Substitutions in a minibinder against UPF0301 protein RER_60040

The target is UPF0301 protein RER_60040 from Rhodococcus erythropolis: MAHAEEPEDRMAWIEPEVRPGSLLVSSTDLTEPAFRRTVIYMIEHNDAGSLGVIVNRPSETAVQNVLPQWSPLTAHPSALYIGGPVKRDSALCLGIARNGARIDGVAGLRRVDGKVVMVDLDSDPEVIAPLVEGIRIFAGYSGWTLGQLDSELEREDWMVISSLPSDVLTPPRVDVWARVLRRQPLPVAMLASHPIEVERN

The starting design is an 89-residue minibinder: MVKEFLELVDEKMAETKDPEVLKFLEELRAKVEKEFKGSNYTEEETKEKLKEILSQFGKQAPNEEGIFTILELLAFVVNKGGNIRRKNQ

This is the structural model for those sequences.
């Protein structure tokens, strides 16, 4: 008899379903090196598909150089992040609403989950600036067709974990993958000690 | 936004070489036109209606190309212009 035969069905450390605001945290068993230690913030999940952005892949491209009007609102570092392989020439923007800011009905803002909002980059940064604590701009996105994410979850490629607003704006020098895992109960928290390098055979 | 959405659907219809995908997209296009004909939806209501239609059509896609096209259309609705291809003639 396994020592934890029922707890995982009821464990608070793994969400039972993906929803907007969930994190997909790569499993230590994920075979593709490019996805090792990735954390994906989910923006949409329905029968048309799933969309998310990798939150821990900064690029060398400064926001000042491509979207200078938005650079003052960006969290440090003011770099574009690589949100995923799809449509790398387009950008998505996530922000964290200030406490007490009224965002409902504001043109250019849409709530994703809690304090996390999508920001329309065609809107006026001066209108947006007082409403958000900061933003992060992603080049490209991660996408799953209907059924694809379900298959990856069945293979246990990803752990589904609740997000905090700080997970979206975390600086690149923070090991977000480990931090997200460390705040979970055992045994999941033990995975945070997994070395950054690929496990040796 | 509906106009821009339909322009993207038309672009995908012109790109596909698969008759099943073309017919599928023609049905999607017709459904959207019918839903929004004479409507006064707000921007938020428009996005929700488009996502509902895409969800219905995602379940009925004829093949992988159709499913991937639905995902691209969903990304457009979610990101409003962030995935816009350049439409220069």
């Amino acid at each position: 008899m396994a020592h934890a035969e029922e707890p995982e069905d009821r464990m608070a450390w793994i969400e039972p379903e993906v929803r907007p605001g969930s994190l997909l945290v790569s499993s230590t068993d994920l075979t593709e090196p490019a996805f090792r230690r990735t954390v994906i913030y989910m923006i949409e999940h329905n029968d048309a598909g799933s969309l998310g952005v990798i939150v821990n892949r900064p690029s060398e491209t400064a926001v000042q150089n491509v979207l200078p009007q938005w650079s003052p609102l960006t969290a440090h570092p003011s770099a574009l992040y690589i949100g995923g392989p799809v449509k790398r020439d387009s950008a998505l923007c996530l922000g964290i609403a200030r406490n007490g800011a009224r965002i409902d009905g504001v043109a250019g803002l849409r709530r994703v989950d809690g304090k996390v909002v999508m920001v329309d980059l065609d809107s006026d940064p001066e209108v947006i600036a007082p409403l958000v604590e900061g933003i992060r701009i992603f080049a490209g996105y991660s996408g799953w067709t209907l059924g694809q994410l379900d298959s990856e979850l069945e293979r246990e490629d990803w752990m589904v974990i609740s997000s905090l607003p700080s997970d979206v704006l975390t600086p690149p020098r923070v090991d977000v993958w480990a931090r997200v895992l460390r705040r979970q109960p055992l045994p999941v928290a033990m995975l945070a000690s997994h070395p950054i390098e690929v496990e040796r055979n | 936004m509906v106009k821009e959405f339909l322009e993207l659907v038309d672009e995908k219809m012109a790109e596909t070489k698969d008759p099943e995908v073309l017919k599928f997209l023609e049905e999607l296009r017709a459904k959207v036109e019918k839903e929004f004909k004479g409507s006064n939806y707000t921007e938020e209501e428009t996005k929700e209606k488009l996502k509902e239609i895409l969800s219905q059509f995602g379940k009925q896609a004829p093949n992988e190309e159709g499913i991937f096209t639905i995902l691209e259309l969903l990304a457009f609705v979610v990101n409003k212009g962030g995935n816009i291809r350049r439409k220069n003639q």

The site spans several target strands and their neighbouring loops. The binder's fourth helix lays L71, L74, A75 and V78 around target L51, with binder I67 and F68 against target T145. Binder K51, K59 and E72 form salt bridges with target E44, D47 and K87 respectively, and the binder's C-terminal loop reaches target S90, A91, L92 and M118. All structures and binding effects here are computed, not measured.

When R to M at position 85 and R to K at position 86 are introduced into the binder, the predicted complex is tighter. Neither arginine in this loop has a steady contact. M85 now rests against target D89, while K86 stays free. The methionine packing is a plausible cause, but the substitutions are not tested separately. Both are carried forward in the best design so far.

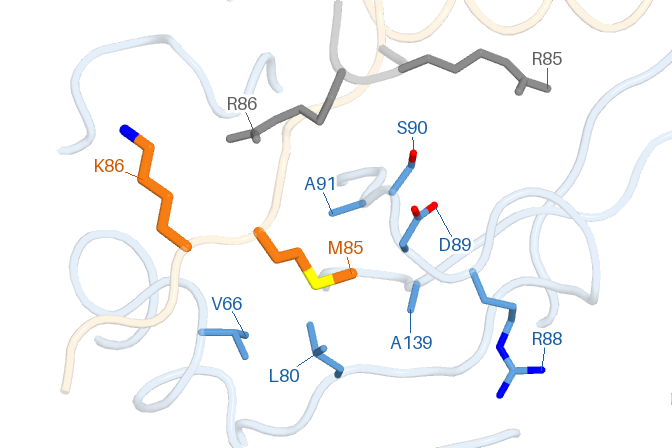
R to M at position 85 and R to K at position 86 near target R88, D89 and S90, with the old binder overlaid on the new pose, old side chains gray, new ones orange and target residues blue. These views use one predicted model apiece and draw its polar contacts as dashes; the text follows the consensus of the predictions, so the two can differ.

With S to L at position 55 and F to L at position 68, the binder's hold is expected to loosen greatly. S55, in the third helix, lies against target D47 and hydrogen bonds to its backbone, and F68 touches target T145. The variant cannot be placed reliably on the target. Leucine has no side-chain hydrogen bond to offer at 55, which may matter, but either substitution could contribute. Neither is kept.

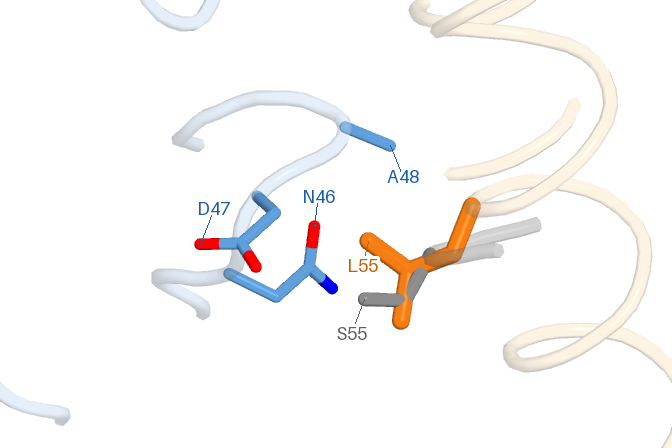
S to L at position 55, with target N46, D47 and A48.

If V to D at position 78 and N to V at position 83 are introduced, predicted binding weakens sharply. V78 sits against target E44 and L51, whereas N83, in the loop, only grazes target D89 and S90. No dependable complex emerges afterwards. Aspartate at 78 would put a negative charge beside a glutamate and a leucine, a likely mismatch, though its effect is not isolated. The pair is dropped.

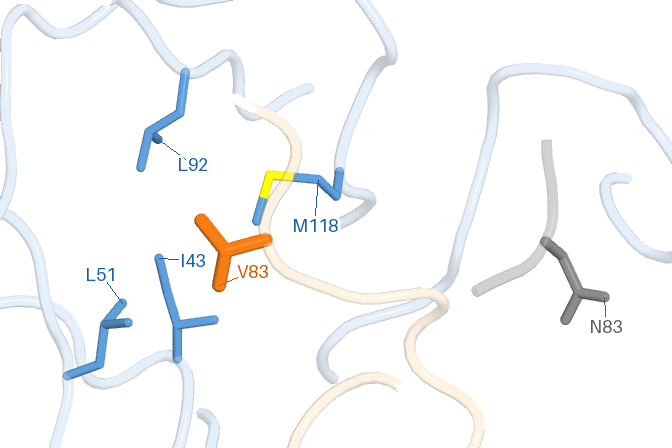
N to V at position 83, with the old binder overlaid on the new pose and target I43, L51, L92 and M118 drawn.

Introducing F to H at position 68 and L to T at position 71 decreases predicted affinity. Histidine keeps the contact with target T145. L71 reaches across target G49, L51, G143, W144 and T145, and threonine trades all of this for a hydrogen bond to the backbone of target A48. Binder V78 also loses target L51, although it gains a backbone hydrogen bond to target R110 and binder I84 picks up target D89 and S90. Glycines leave room on a surface, and the short, polar threonine probably fills it poorly. Neither substitution is retained.

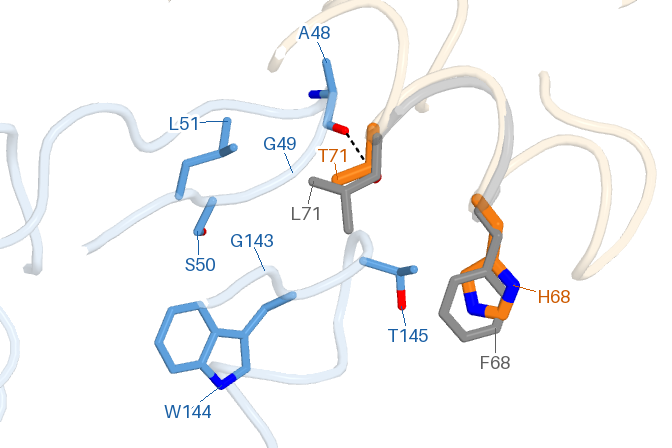
L to T at position 71 and F to H at position 68, with target A48, G49, L51, W144 and T145.

Modelling suggests that, with V to Y at position 78, the binder loses a great deal of affinity. Valine's fit against target E44 and L51 gives way to an uncertain binding arrangement. This single substitution shows that position 78 is sensitive in itself. Together with the aspartate variant, it suggests a need for a side chain both compact and nonpolar. Valine stays.

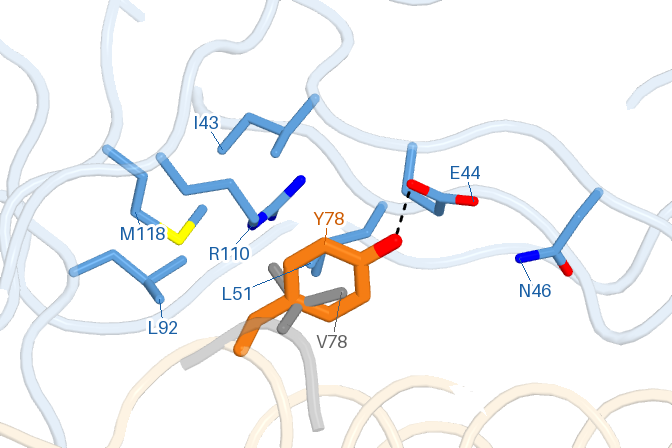
V to Y at position 78, with target E44, L51, R110 and M118.

When A to W at position 75 and V to Q at position 78 are introduced, the modelled complex is weaker. A75 originally lies against target L51 and Y141. In the variant the binder sits differently, with W75 against target R110 and M118 and Q78 lacking any steady partner. The large indole may not fit where the methyl group does, and glutamine may be too long and polar to replace valine. Both are set aside.

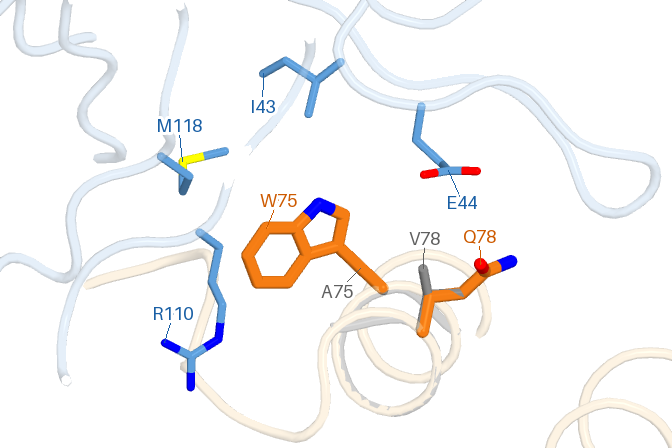
A to W at position 75 and V to Q at position 78, with the old binder overlaid on the new pose beside target I43, E44, R110 and M118.

With I to M at position 70 and L to E at position 71, the binder's hold is predicted to become far looser. I70 touches target A48, and L71 covers the patch around target L51 and W144. The variant has no convincing placement. Burying a carboxylate on that uncharged patch would be costly, which agrees with the threonine variant, although methionine may share the responsibility. Neither is carried forward.

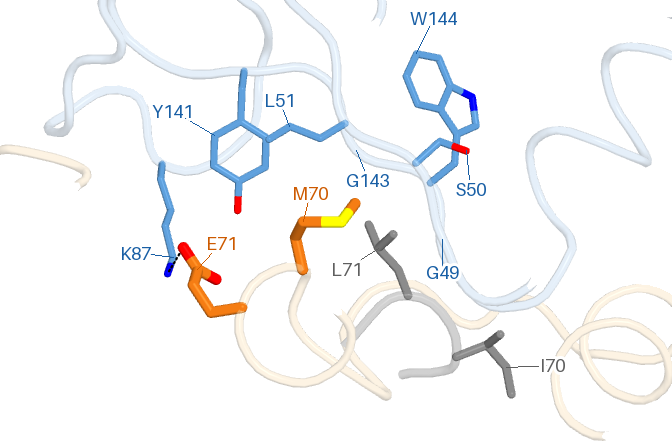
L to E at position 71 and I to M at position 70, with the old binder overlaid on the new pose near target G49, L51, Y141 and W144.

If A to I at position 75 is introduced, binding is expected to weaken. Isoleucine still meets target L51 and Y141, but binder L71 and L74 both lose their contact with L51. The branched side chain seems to prop the helix away from the surface, and new loop contacts with target D89 and S90 do not make up for it. As with tryptophan, extra bulk appears unwelcome, and alanine stays.

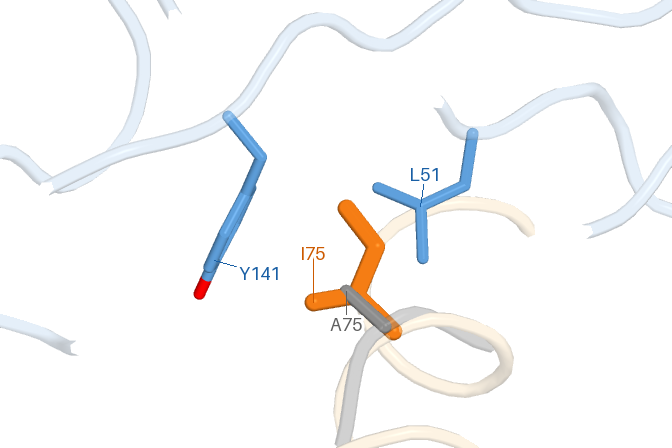
A to I at position 75, with target L51 and Y141.

Introducing E to D at position 64 and M to K at position 85 lowers computed affinity. Neither acid at 64, in the fourth helix, has a steady contact, and K85 only brushes target D89 despite their opposite charges. Binder L71 loses target W144, and like charges approach each other: binder K12 with target K87, and binder E44 with target D104. These changes may outweigh a new contact between binder I84 and target D122. The pair is not kept.

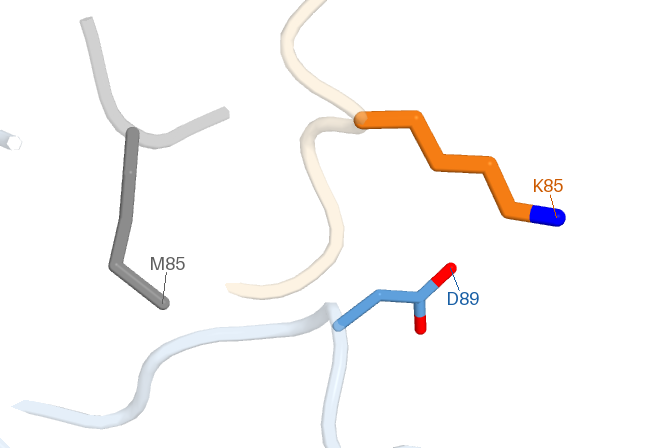
M to K at position 85, with the old binder overlaid on the new pose beside target D89.

Modelling suggests that, with F to I at position 68 and N to D at position 83, the binder retains about the same affinity. Isoleucine makes only faint contact with target T145, while D83 hydrogen bonds to target S90 and binder I84 settles against target L121 and D122. Small gains and losses may cancel, and the aromatic ring at 68 appears dispensable. The best design so far is unchanged.

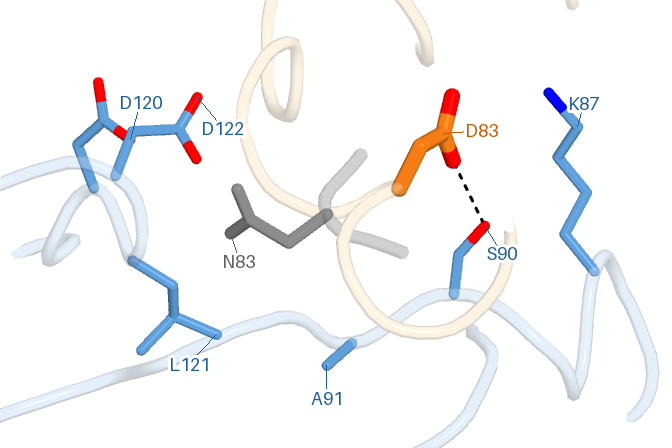
N to D at position 83, with target S90, A91, L121 and D122.

When S to Y at position 55 is introduced, the predicted complex is much weaker. Serine's hydrogen bond and close approach to target D47 are replaced by a variant with no well-defined position on the target. The long, rigid phenol may be hard to accommodate against this loop, but there are no reliable new contacts to confirm that. Serine stays.

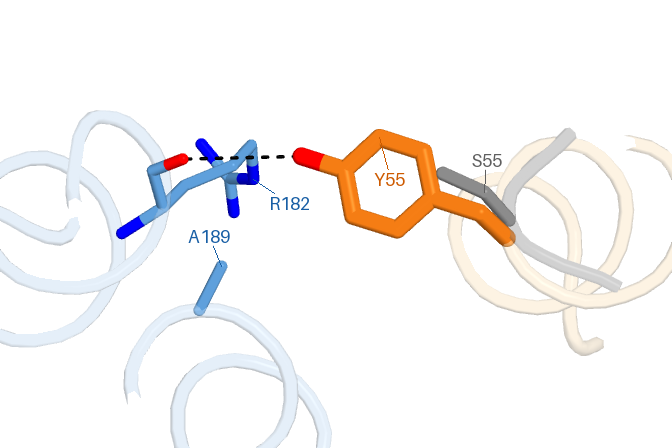
S to Y at position 55, with the old binder overlaid on the new pose and target R182 and A189 drawn.

With G to N at position 58 and N to V at position 88, the binder's predicted hold stays about the same. Both original residues only skim the target. N58, in the third helix, hydrogen bonds to the backbone of target D47, and V88, in the loop, leans on target N65. Other hydrogen bonds appear, but binder K59 loses its salt bridge with D47, so the variant may simply exchange one interaction for another. It is not adopted.

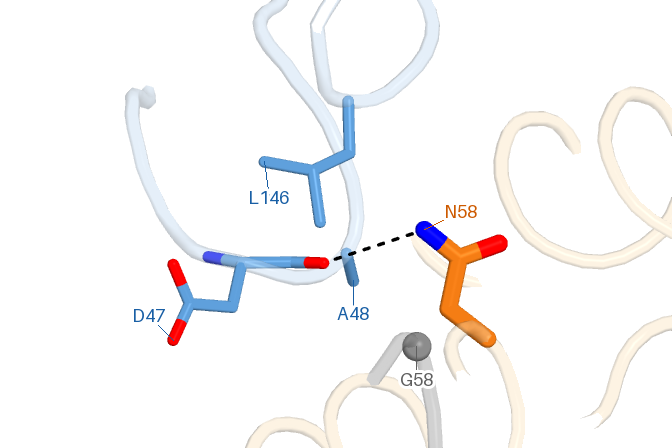
G to N at position 58, with target D47, A48 and L146.

If K to R at position 47 is introduced, binding is predicted to improve. In the best design so far, this third-helix lysine has no steady contact. Arginine lies against target R110, and binder V78 gains a backbone hydrogen bond to that same residue. Flat guanidinium groups can stack despite their like charges, which may explain why arginine does better than lysine here. R47 joins M85 and K86 in the best design so far.

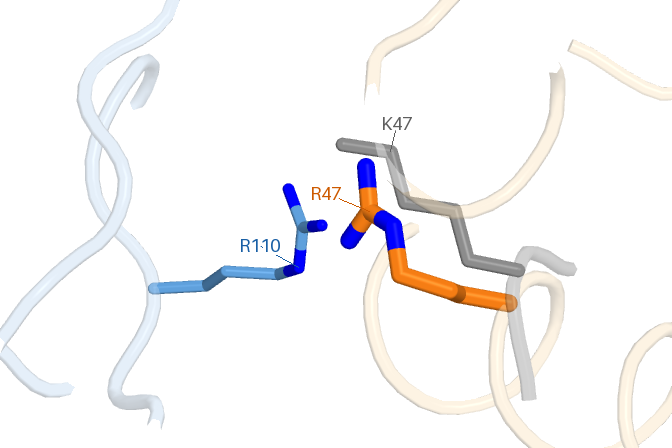
K to R at position 47, with target R110.

Introducing I to K at position 67 and F to E at position 68 greatly increases predicted affinity. Both new side chains keep the contact with target T145, and binder E64 now touches that threonine and hydrogen bonds to it. This edge of the site may suit long polar residues, whose carbon stems can pack while their charged tips stay in water. Lysine could also help position E64, one helical turn away. The two effects cannot be separated, and both substitutions are carried forward.

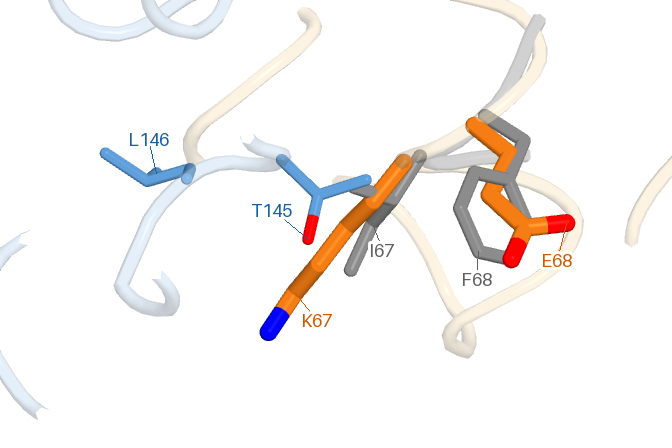
I to K at position 67 and F to E at position 68, with target T145 and L146.

Modelling suggests that, with S to H at position 55, the binder keeps roughly the same affinity. In the best design so far, serine hydrogen bonds to target N46 and touches D47. Histidine contacts both and bonds to the D47 backbone. Elsewhere, binder R47 gains a salt bridge with target D120 and the loop contacts shift. Size alone therefore seems not to explain the leucine and tyrosine variants, although they were made in an earlier background. Serine is retained.

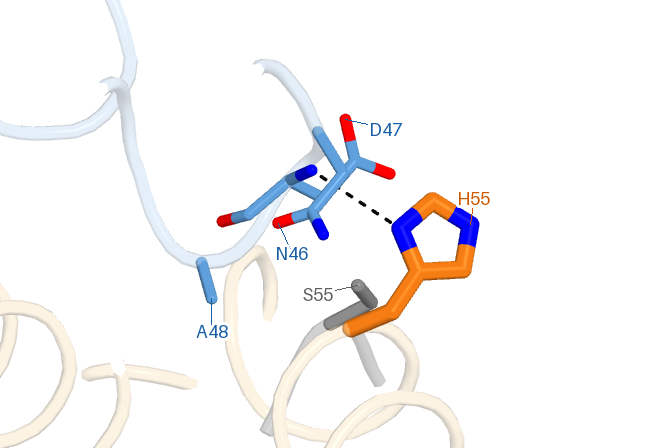
S to H at position 55, with target N46, D47 and A48.

When G to V at position 82 is introduced, the modelled complex is about as tight as before. This loop position keeps its backbone-to-backbone hydrogen bond with target A91, and valine adds a contact with target L121. The rest of the loop picks up target V66, P68 and D89. The contacts do not explain why the extra packing brings no gain. Glycine stays.

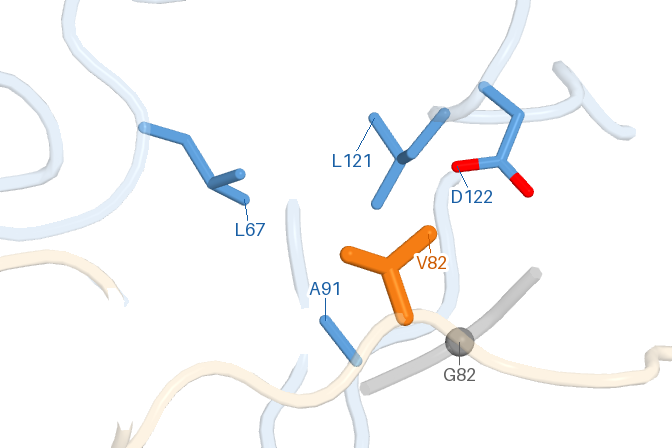
G to V at position 82, with target L67, A91, L121 and D122.

The best design overall, predicted to bind far better than the start, carries R47, K67, E68, M85 and K86: MVKEFLELVDEKMAETKDPEVLKFLEELRAKVEKEFKGSNYTEEETREKLKEILSQFGKQAPNEEGKETILELLAFVVNKGGNIMKKNQ

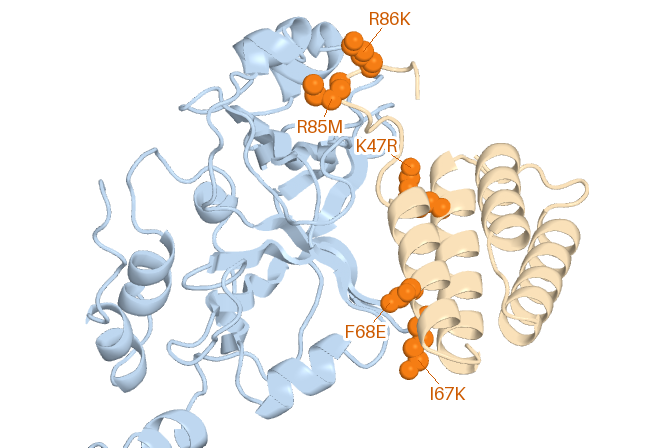
The whole final complex, with the target pale blue, the binder pale orange and the side chains that differ from the start as orange spheres.

Against this target, the predictions favor a helix with a closely fitted nonpolar face over target L51: leucines at binder positions 71 and 74, a small alanine at 75 and a compact valine at 78. They disfavor added bulk at 75 or 78, and every variant with a polar or charged residue at 71 or 78 is predicted to bind less well.

Around that core, the predictions favor polar side chains. These include K67 and E68 together with E64 at target T145, arginine at 47 against target R110, and serine or histidine, rather than tyrosine and perhaps leucine, at 55 beside target D47. The best design keeps the salt bridges from binder K51, K59 and E72, along with hydrogen bonds from binder N79 and G82 to the backbone of target A91. In the binder's loop, M85 with K86 is preferred to two arginines, but added contacts at the margins do not by themselves promise tighter predicted binding.